# Side-chain swaps in a minibinder against an iron-containing redox enzyme

A tryptophan stands out on a largely helical surface of the target, an iron-containing redox enzyme from Pseudomonadota. The structures and binding effects described here came from structure prediction, so they are presumably sensible estimates, but none was measured.

Target sequence: MTEFRTELKAVCDAEWAKIKAGRFFQMMKRPELQRELYIKSIVQVYHYTKNNAINQAVACWNQDHKKVGLLRFAMKHALEELGHENMAYNDLIAIGVDPAEFEKPMLPATEAFYGYLDYVSVCRGIIPRLGYSFWAEDSYEHLEPMMDICKNSLKLTDKQMTFFVAHAIIDAKHSEEVNAAIDRWVVTDEEKEAVKQVARTTVYLMGKILESVADEF

Starting minibinder: QEKEILSQEEALDRLDEALGEESDDDYVARVAVRPYIDSDGNRVLEILIKLTKIKDPSDIVYLMIRITITKDGFIVEPNLPPDPELLKRLR

Backbone model:
């Protein structure tokens, strides 16, 4: 792991530590809450991930003239992300969730996360957005214990948790591609700070989504 | 015109082919994108890439690609004529 990626991981881990100390993770330890916490959080994941491919592609609009390789990475990554929200949708349908749950408005924290990613894509570009991709492709490390609890408590099969299973297996390849892009294209101190800022802010906002879900109880 | 429904892996291969090999030494790139929902409810991403030759800025290549996600898979339409509205965004 490069020195910069070690710093970036430390920024993400510090924010995740705050989330793990929060109400959502404490409430996920209570078996009577696990099903509804799981469902409500995955509905929010559905809402912001359905925009991930679009905001990744929109970030290309600010592409520097001499970074064709970075453009190629971003377009491929956008295509790879297209339709991932359907896994979250299908997982919840498979456990009997009413489709009407997905018609409810995003929580304010989810809307803020959604809008921040649009801001980064339109106004900052591909390089700062790598701060989000860095932890998003590798975040199952932080969520795995809670997903294991839900799987065992709710007696879910791998076919009912395809969003999580796909991210545990397929995201290893995507994480390598993101790491390679960071190593090659994040060079200046300004770029490195922008990546860390976006990483910190997006993990922080993910925490607000989870706390907002917990607040509904 | 018949539109082939592709798996994600096949769509990625088609996109790689449409984008071609990286040409960092020969070209610089500008990109315009337009996401929308089509009349069938499918999510669509239109991408226009302007490649300008570094050593001859009058040598310009446009790549216009449309990607559609359907219930059954992906449609990748390379080599479309450049869209006039997207062209305005590349100025």
């Amino acid at each position: 792991m490069t020195e910069f990626r070690t710093e970036l991981k430390a920024v993400c881990d510090a924010e995740w530590a705050k989330i793990k100390a929060g109400r959502f993770f404490q409430m996920m330890k209570r078996p009577e809450l696990q099903r509804e916490l799981y469902i409500k959080s995955i509905v929010q994941v559905y809402h912001y991930t359905k925009n991930n491919a679009i905001n990744q592609a929109v970030a290309c609009w600010n592409q520097d003239h001499k970074k064709v390789g970075l453009l190629r990475f971003a377009m491929k990554h956008a295509l790879e992300e297209l339709g991932h929200e359907n896994m979250a949708y299908n997982d919840l349908i498979a456990i009997g969730v009413d489709p009407a749950e997905f018609e409810k408005p995003m929580l304010p924290a989810t809307e803020a996360f959604y809008g921040y990613l649009d801001y980064v894509s339109v106004c900052r570009g591909i390089i700062p957005r790598l701060g989000y991709s860095f932890w998003a492709e590798d975040s199952y490390e932080h969520l795995e214990p809670m997903m294991d609890i839900c799987k065992n408590s709710l007696k879910l099969t791998d076919k009912q948790m395809t969003f999580f299973v796909a991210h545990a297996i397929i995201d290893a390849k995507h994480s390598e591609e993101v790491n390679a892009a960071i190593d090659r294209w994040v060079v200046t101190d300004e770029e490195k700070e922008a990546v860390k800022q976006v990483a910190r802010t997006t993990v922080y906002l993910m925490g607000k989504i989870l706390e907002s879900v917990a607040d509904e109880f | 015109q018949e539109k082939e429904i592709l798996s994600q892996e096949e769509a990625l291969d088609r996109l790689d082919e449409a984008l071609g090999e990286e040409s960092d030494d020969d070209y610089v790139a500008r990109v315009a994108v337009r996401p929308y929902i089509d009349s069938d409810g499918n999510r669509v991403l239109e991408i226009l890439i302007k490649l300008t030759k570094i050593k001859d800025p009058s040598d310009i290549v446009y790549l216009m690609i449309r990607i559609t996600i359907t219930k059954d898979g992906f449609i990748v339409e390379p080599n479309l004529p450049p869209d006039p509205e997207l062209l305005k965004r590349l100025r």

Each mutant was built on and compared with the reference, the best design up to that point. Target residues are labelled as such; all others belong to the binder.

## 1. G20T, V33Y

G20T with V33Y was predicted to destabilize the complex. The backbone of loop residue G20 had hydrogen-bonded to target R72, and V33 in strand 1 had rested on target A57 and V58. The mutant could not be placed reliably; tyrosine may have been too bulky there.

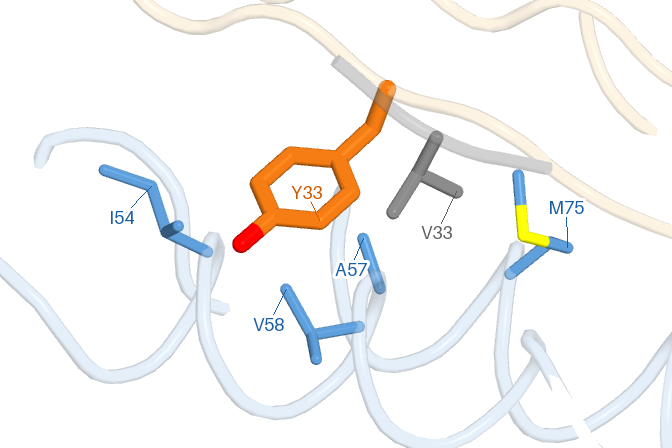
V33Y near target I54, A57, V58 and M75, with the old side chain gray, the new one orange and target residues blue. The close-ups each come from a single predicted structure, whose polar contacts are dashed; the discussion ignores those that don't recur across predictions.

## 2. D16Q, V28F, A32K, R43A

Together, D16Q, V28F, A32K and R43A were predicted to diminish binding. D16 in helix 1 and R43 in strand 2 had formed salt bridges with target K76 and E85, respectively. Removing both charges may explain why no dependable arrangement emerged.

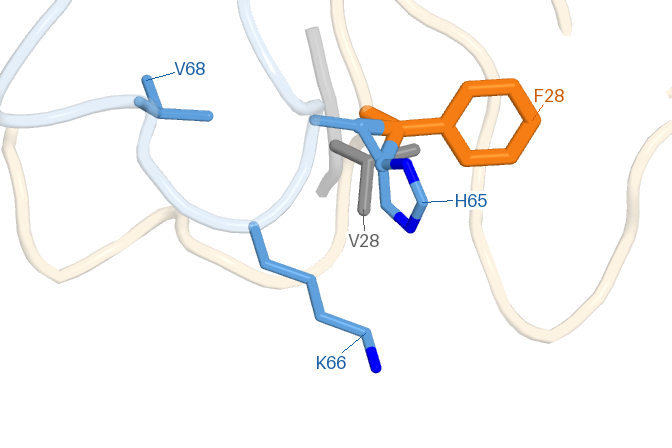
V28F beside target H65, K66 and V68.

## 3. L19Y, R30L

Predicted binding diminished with L19Y and R30L. L19 in helix 1 had only grazed target R72 and M75, and R30 in strand 1 target H65. The mutant's placement was uncertain, and such faint contacts did not explain the loss.

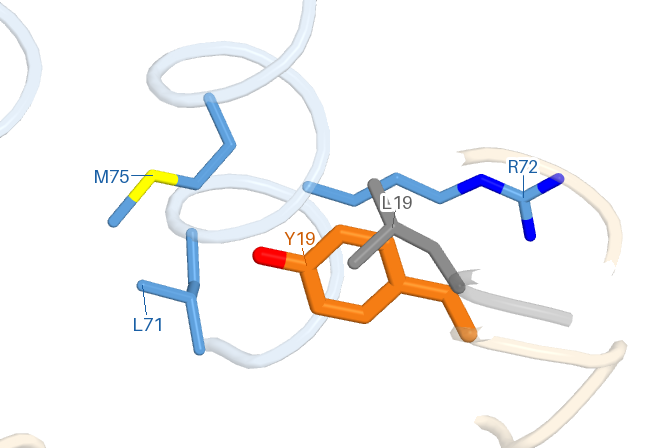
L19Y with target L71, R72 and M75.

## 4. A11V, S23G, V33L, I67Y

The swaps A11V, S23G, V33L and I67Y were predicted to destabilize the complex. Three enlarged side chains near target A57 or L79, while glycine could have loosened helix 2. Without a trustworthy structure, neither crowding nor flexibility could be confirmed.

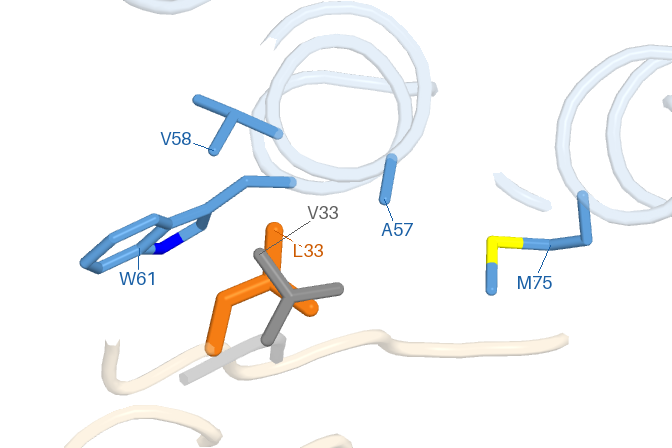
V33L among target A57, V58, W61 and M75.

## 5. D16Q, A29S, V31Y, R89I

Combining D16Q, A29S, V31Y and R89I was predicted to diminish binding sharply. V31 in strand 1 had nestled against target C60 and L71, where tyrosine may not fit, and D16Q again removed a paired charge. No convincing binding mode was found.

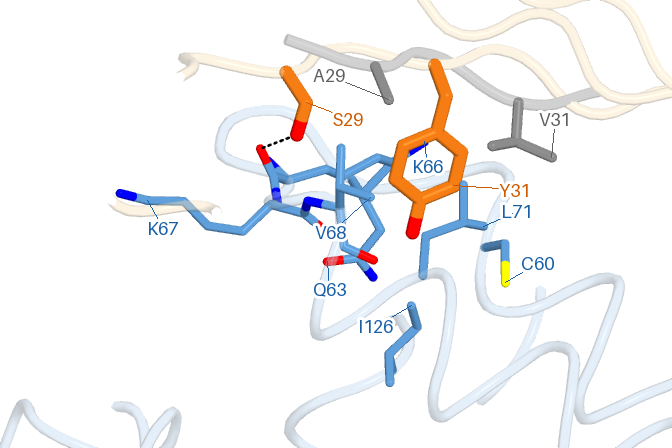
V31Y and A29S near target C60, K66, V68 and L71.

## 6. V28T, P35Y, I47F, R89M

V28T, P35Y, I47F and R89M were predicted to stabilize the complex greatly, and this mutant became the reference. In strand 2, F47 kept the contact with target M75 and also reached target A57. In helix 3, M89 lay against target W61, which arginine had only brushed. T28 and Y35 kept their predecessors' partners, while L19 and I49 gained packing against target M75. Fuller hydrophobic coverage was a plausible cause, though no swap was tested alone.

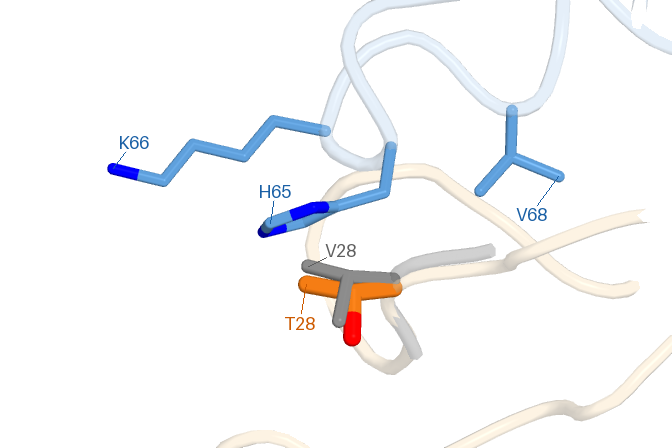
V28T next to target H65, K66 and V68.

## 7. G20W, R43H, F74I, L90F

With G20W, R43H, F74I and L90F, the complex was predicted to be less stable. H43 lost the salt bridge to target E85, and I74 in strand 4 held target L79 but no longer reached target L82. These losses may have outweighed W20's new contact with target V68.

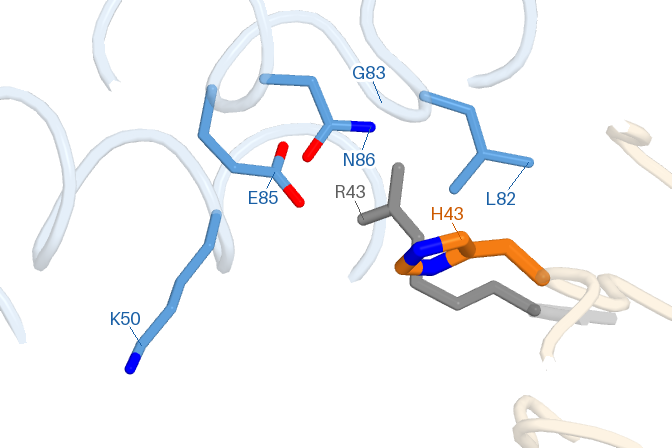
R43H near target K50, L82 and E85.

## 8. L19P, F74L

L19P plus F74L was predicted to destabilize the complex severely. P19 traded leucine's packing against target R72 and M75 for a backbone hydrogen bond to that arginine, and proline may also have distorted helix 1. L74, like isoleucine before it, fell short of target L82.

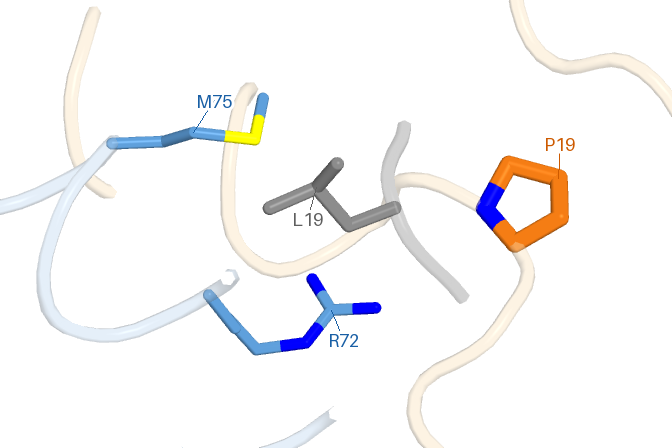
L19P facing target R72 and M75.

## 9. L12H, E21L, V31N, L45F

The mutant carrying L12H, E21L, V31N and L45F had diminished predicted binding. H12 and N31 added hydrogen bonds to the target backbone, and F45 spread onto target A53 and I54, but A11 and L15 both left target L79. The new bonds perhaps failed to repay the cost of burying polar groups.

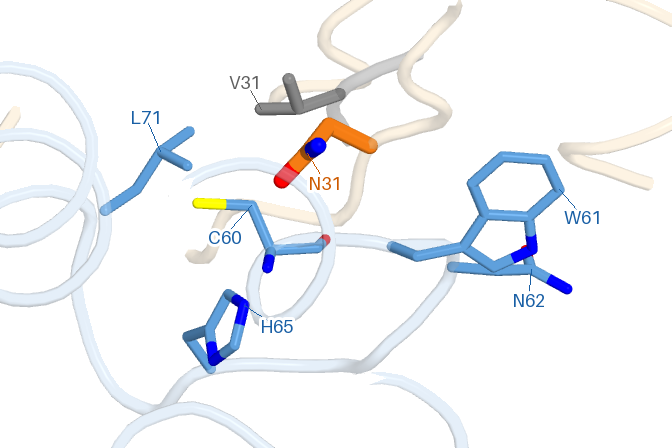
V31N among target C60, N62 and L71.

## 10. L15F, V31L, R43Y, L90I

For L15F, V31L, R43Y and L90I, the prediction was a strongly destabilized complex. L15 had touched target K76 and L79, and V31 target C60 and L71. Larger side chains may have crowded both spots, and R43Y removed a salt-bridging charge, but the structure was too uncertain to assign a cause.

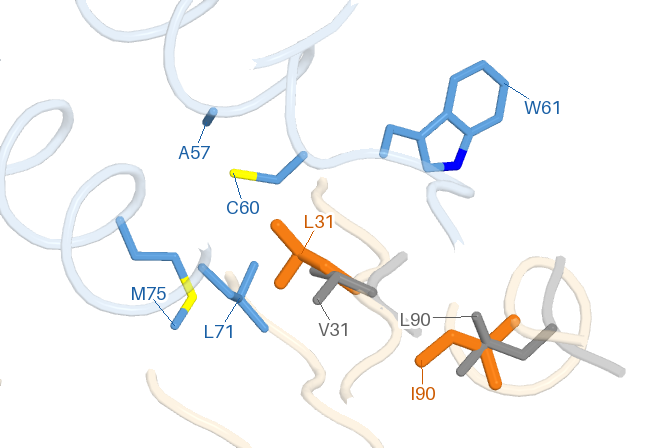
V31L and L90I with target C60, W61 and L71.

## 11. V31K, V33M

V31K and V33M were predicted to diminish binding markedly. K31 left target C60 and hydrogen-bonded to the backbone of target Q63, while M33 added contact with target V58. D16 lost its salt bridge to target R72. A charge probably suited valine's nonpolar niche poorly.

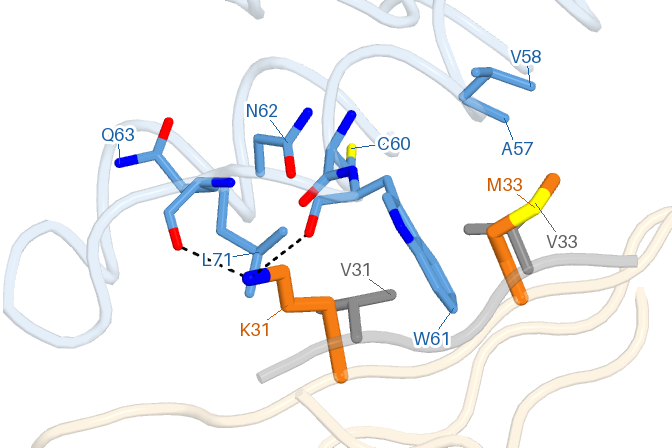
V31K and V33M near target A57, V58, C60, Q63 and L71.

## 12. E21D, M89K

E21D with M89K left predicted binding essentially unchanged, and the reference stood. E21 in helix 2 had hardly engaged the target. K89 replaced packing against target W61 with a backbone hydrogen bond, and R91 moved against that tryptophan, possibly compensating.

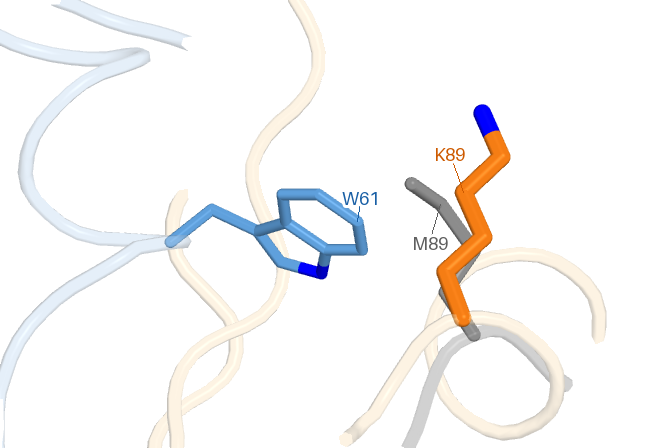
M89K beside target W61.

## 13. R30N, Y35I

R30N and Y35I were predicted to boost binding, and both were carried into a new reference. Their own contacts did not explain the gain: N30 still skimmed target H65, and I35 still covered target I54. Elsewhere, D24 engaged target V68, G69 and R72, while L15 left target L79 and R43 lost its bridge to target E85.

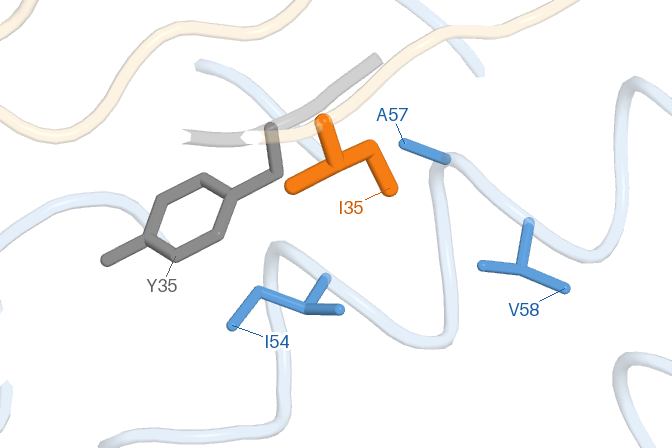
Y35I with target I54, A57 and V58.

## 14. I35Y, I69L

Swapping in I35Y and I69L had little predicted effect on stability, so neither was kept. Y35 still met target I54, and L69 in strand 3 still met target L82. The preceding shifts at D24, L15 and R43 reversed, suggesting two comparable sets of contacts.

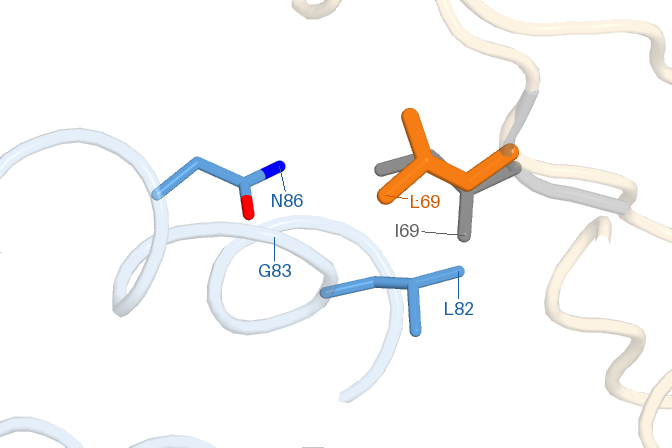
I69L near target L82, G83 and N86.

## 15. D24N, D25Y, F47W, M89V

D24N, D25Y, F47W and M89V were together predicted to destabilize the complex. W47 reached target A78 and hydrogen-bonded to the backbone of target A57, but the other three new residues made no lasting contact. Losing helix 2's salt bridges to target R72 and R184 may have cost more than the larger ring supplied.

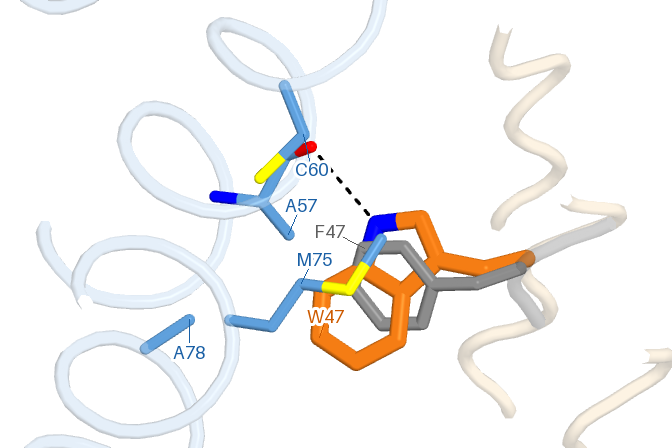
F47W among target A57, C60, M75 and A78.

## 16. L15W, D16W, L19Q, R43I

After L15W, D16W, L19Q and R43I, predicted binding diminished steeply. W16 could not keep aspartate's salt bridges to target R72 and K76, Q19 lost target M75, and I43 left the interface. W15 gained target L79, but Q8, A11 and L12 shed contacts, as though the bulky rings had displaced helix 1.

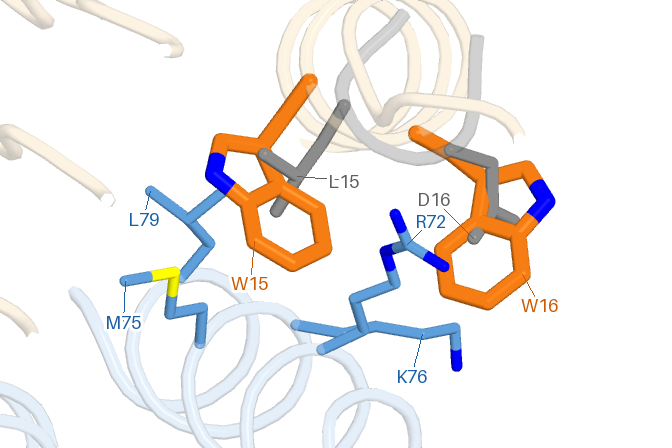
L15W and D16W facing target R72, M75, K76 and L79.

## 17. R43Q, I69L

R43Q with I69L was predicted to leave the complex about as stable, and the reference was retained. Both new residues still touched target L82, although Q43 lost target I54. D24 switched its salt bridge from target R72 to target R184, perhaps an even trade.

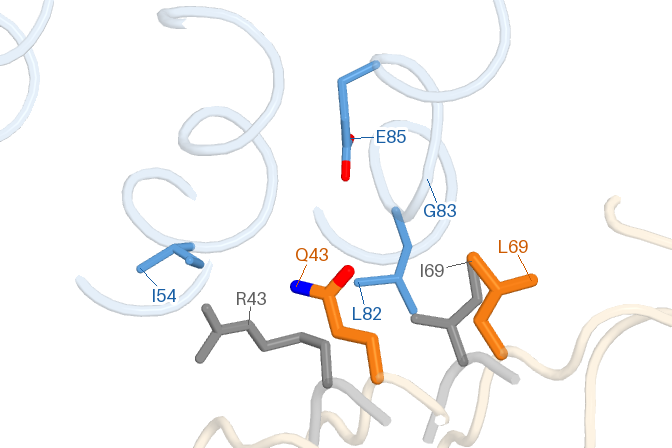
R43Q and I69L near target I54, L82 and E85.

## 18. L19E, I69T

The pair L19E and I69T was predicted to diminish binding greatly. L19 had leaned on target R72 and M75, and I69 on target L82. The mutant had no reliable placement, plausibly because two hydrophobic contact residues turned polar at once.

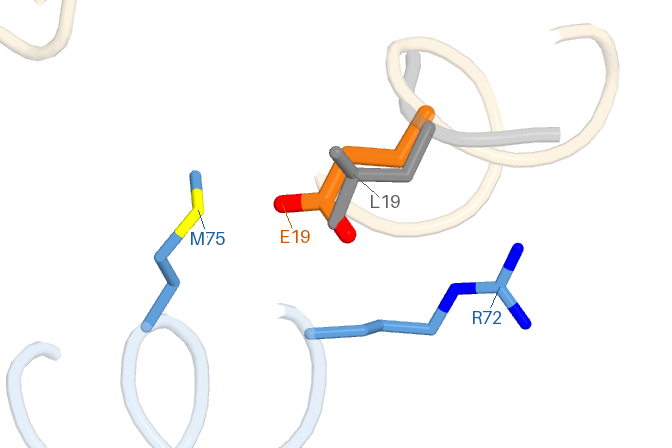
L19E beside target R72 and M75.

## The final design and what the target wants

Mutant 13 was the best overall, with a confidently modelled interface and far better predicted binding than the start. Its net swaps were V28T, R30N, P35I, I47F and R89M.

Final sequence: QEKEILSQEEALDRLDEALGEESDDDYTANVAVRIYIDSDGNRVLEFLIKLTKIKDPSDIVYLMIRITITKDGFIVEPNLPPDPELLKMLR

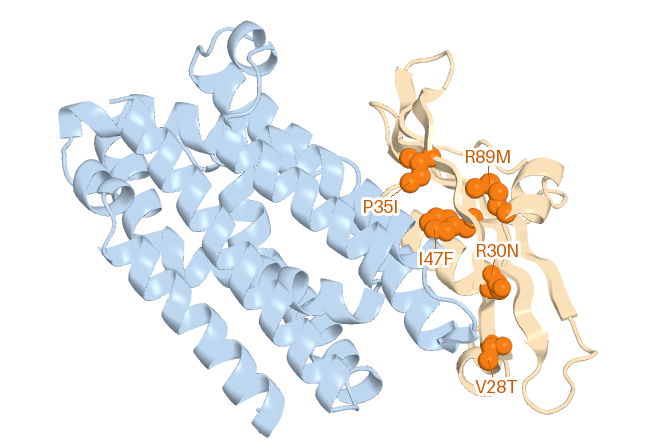
The whole final complex, target pale blue and binder pale orange, with side chains that differ from the start as orange spheres.

Because swaps always came in groups, preferences at single positions are inferences. The predictions favored a hydrophobic sheet face, with aromatic F47 over target A57, C60 and M75, small valines at 31 and 33, and isoleucine or tyrosine at 35 against target I54. They also favored isoleucine or leucine at 69 against target L82, and F74 spanning target L79 and L82.

On the helices, they favored leucines at 15 and 19 beside target M75, with aspartates at 16, 24 and 25 facing the positive charges of target R72, K76 and R184. Position 89 tolerated methionine or lysine, and 43 arginine or glutamine. The predictions argued against bulk at 15, 31 or 33, polar groups at 19, 31 or 69, proline in helix 1, a smaller residue at 74, and loss of the aspartates' charge.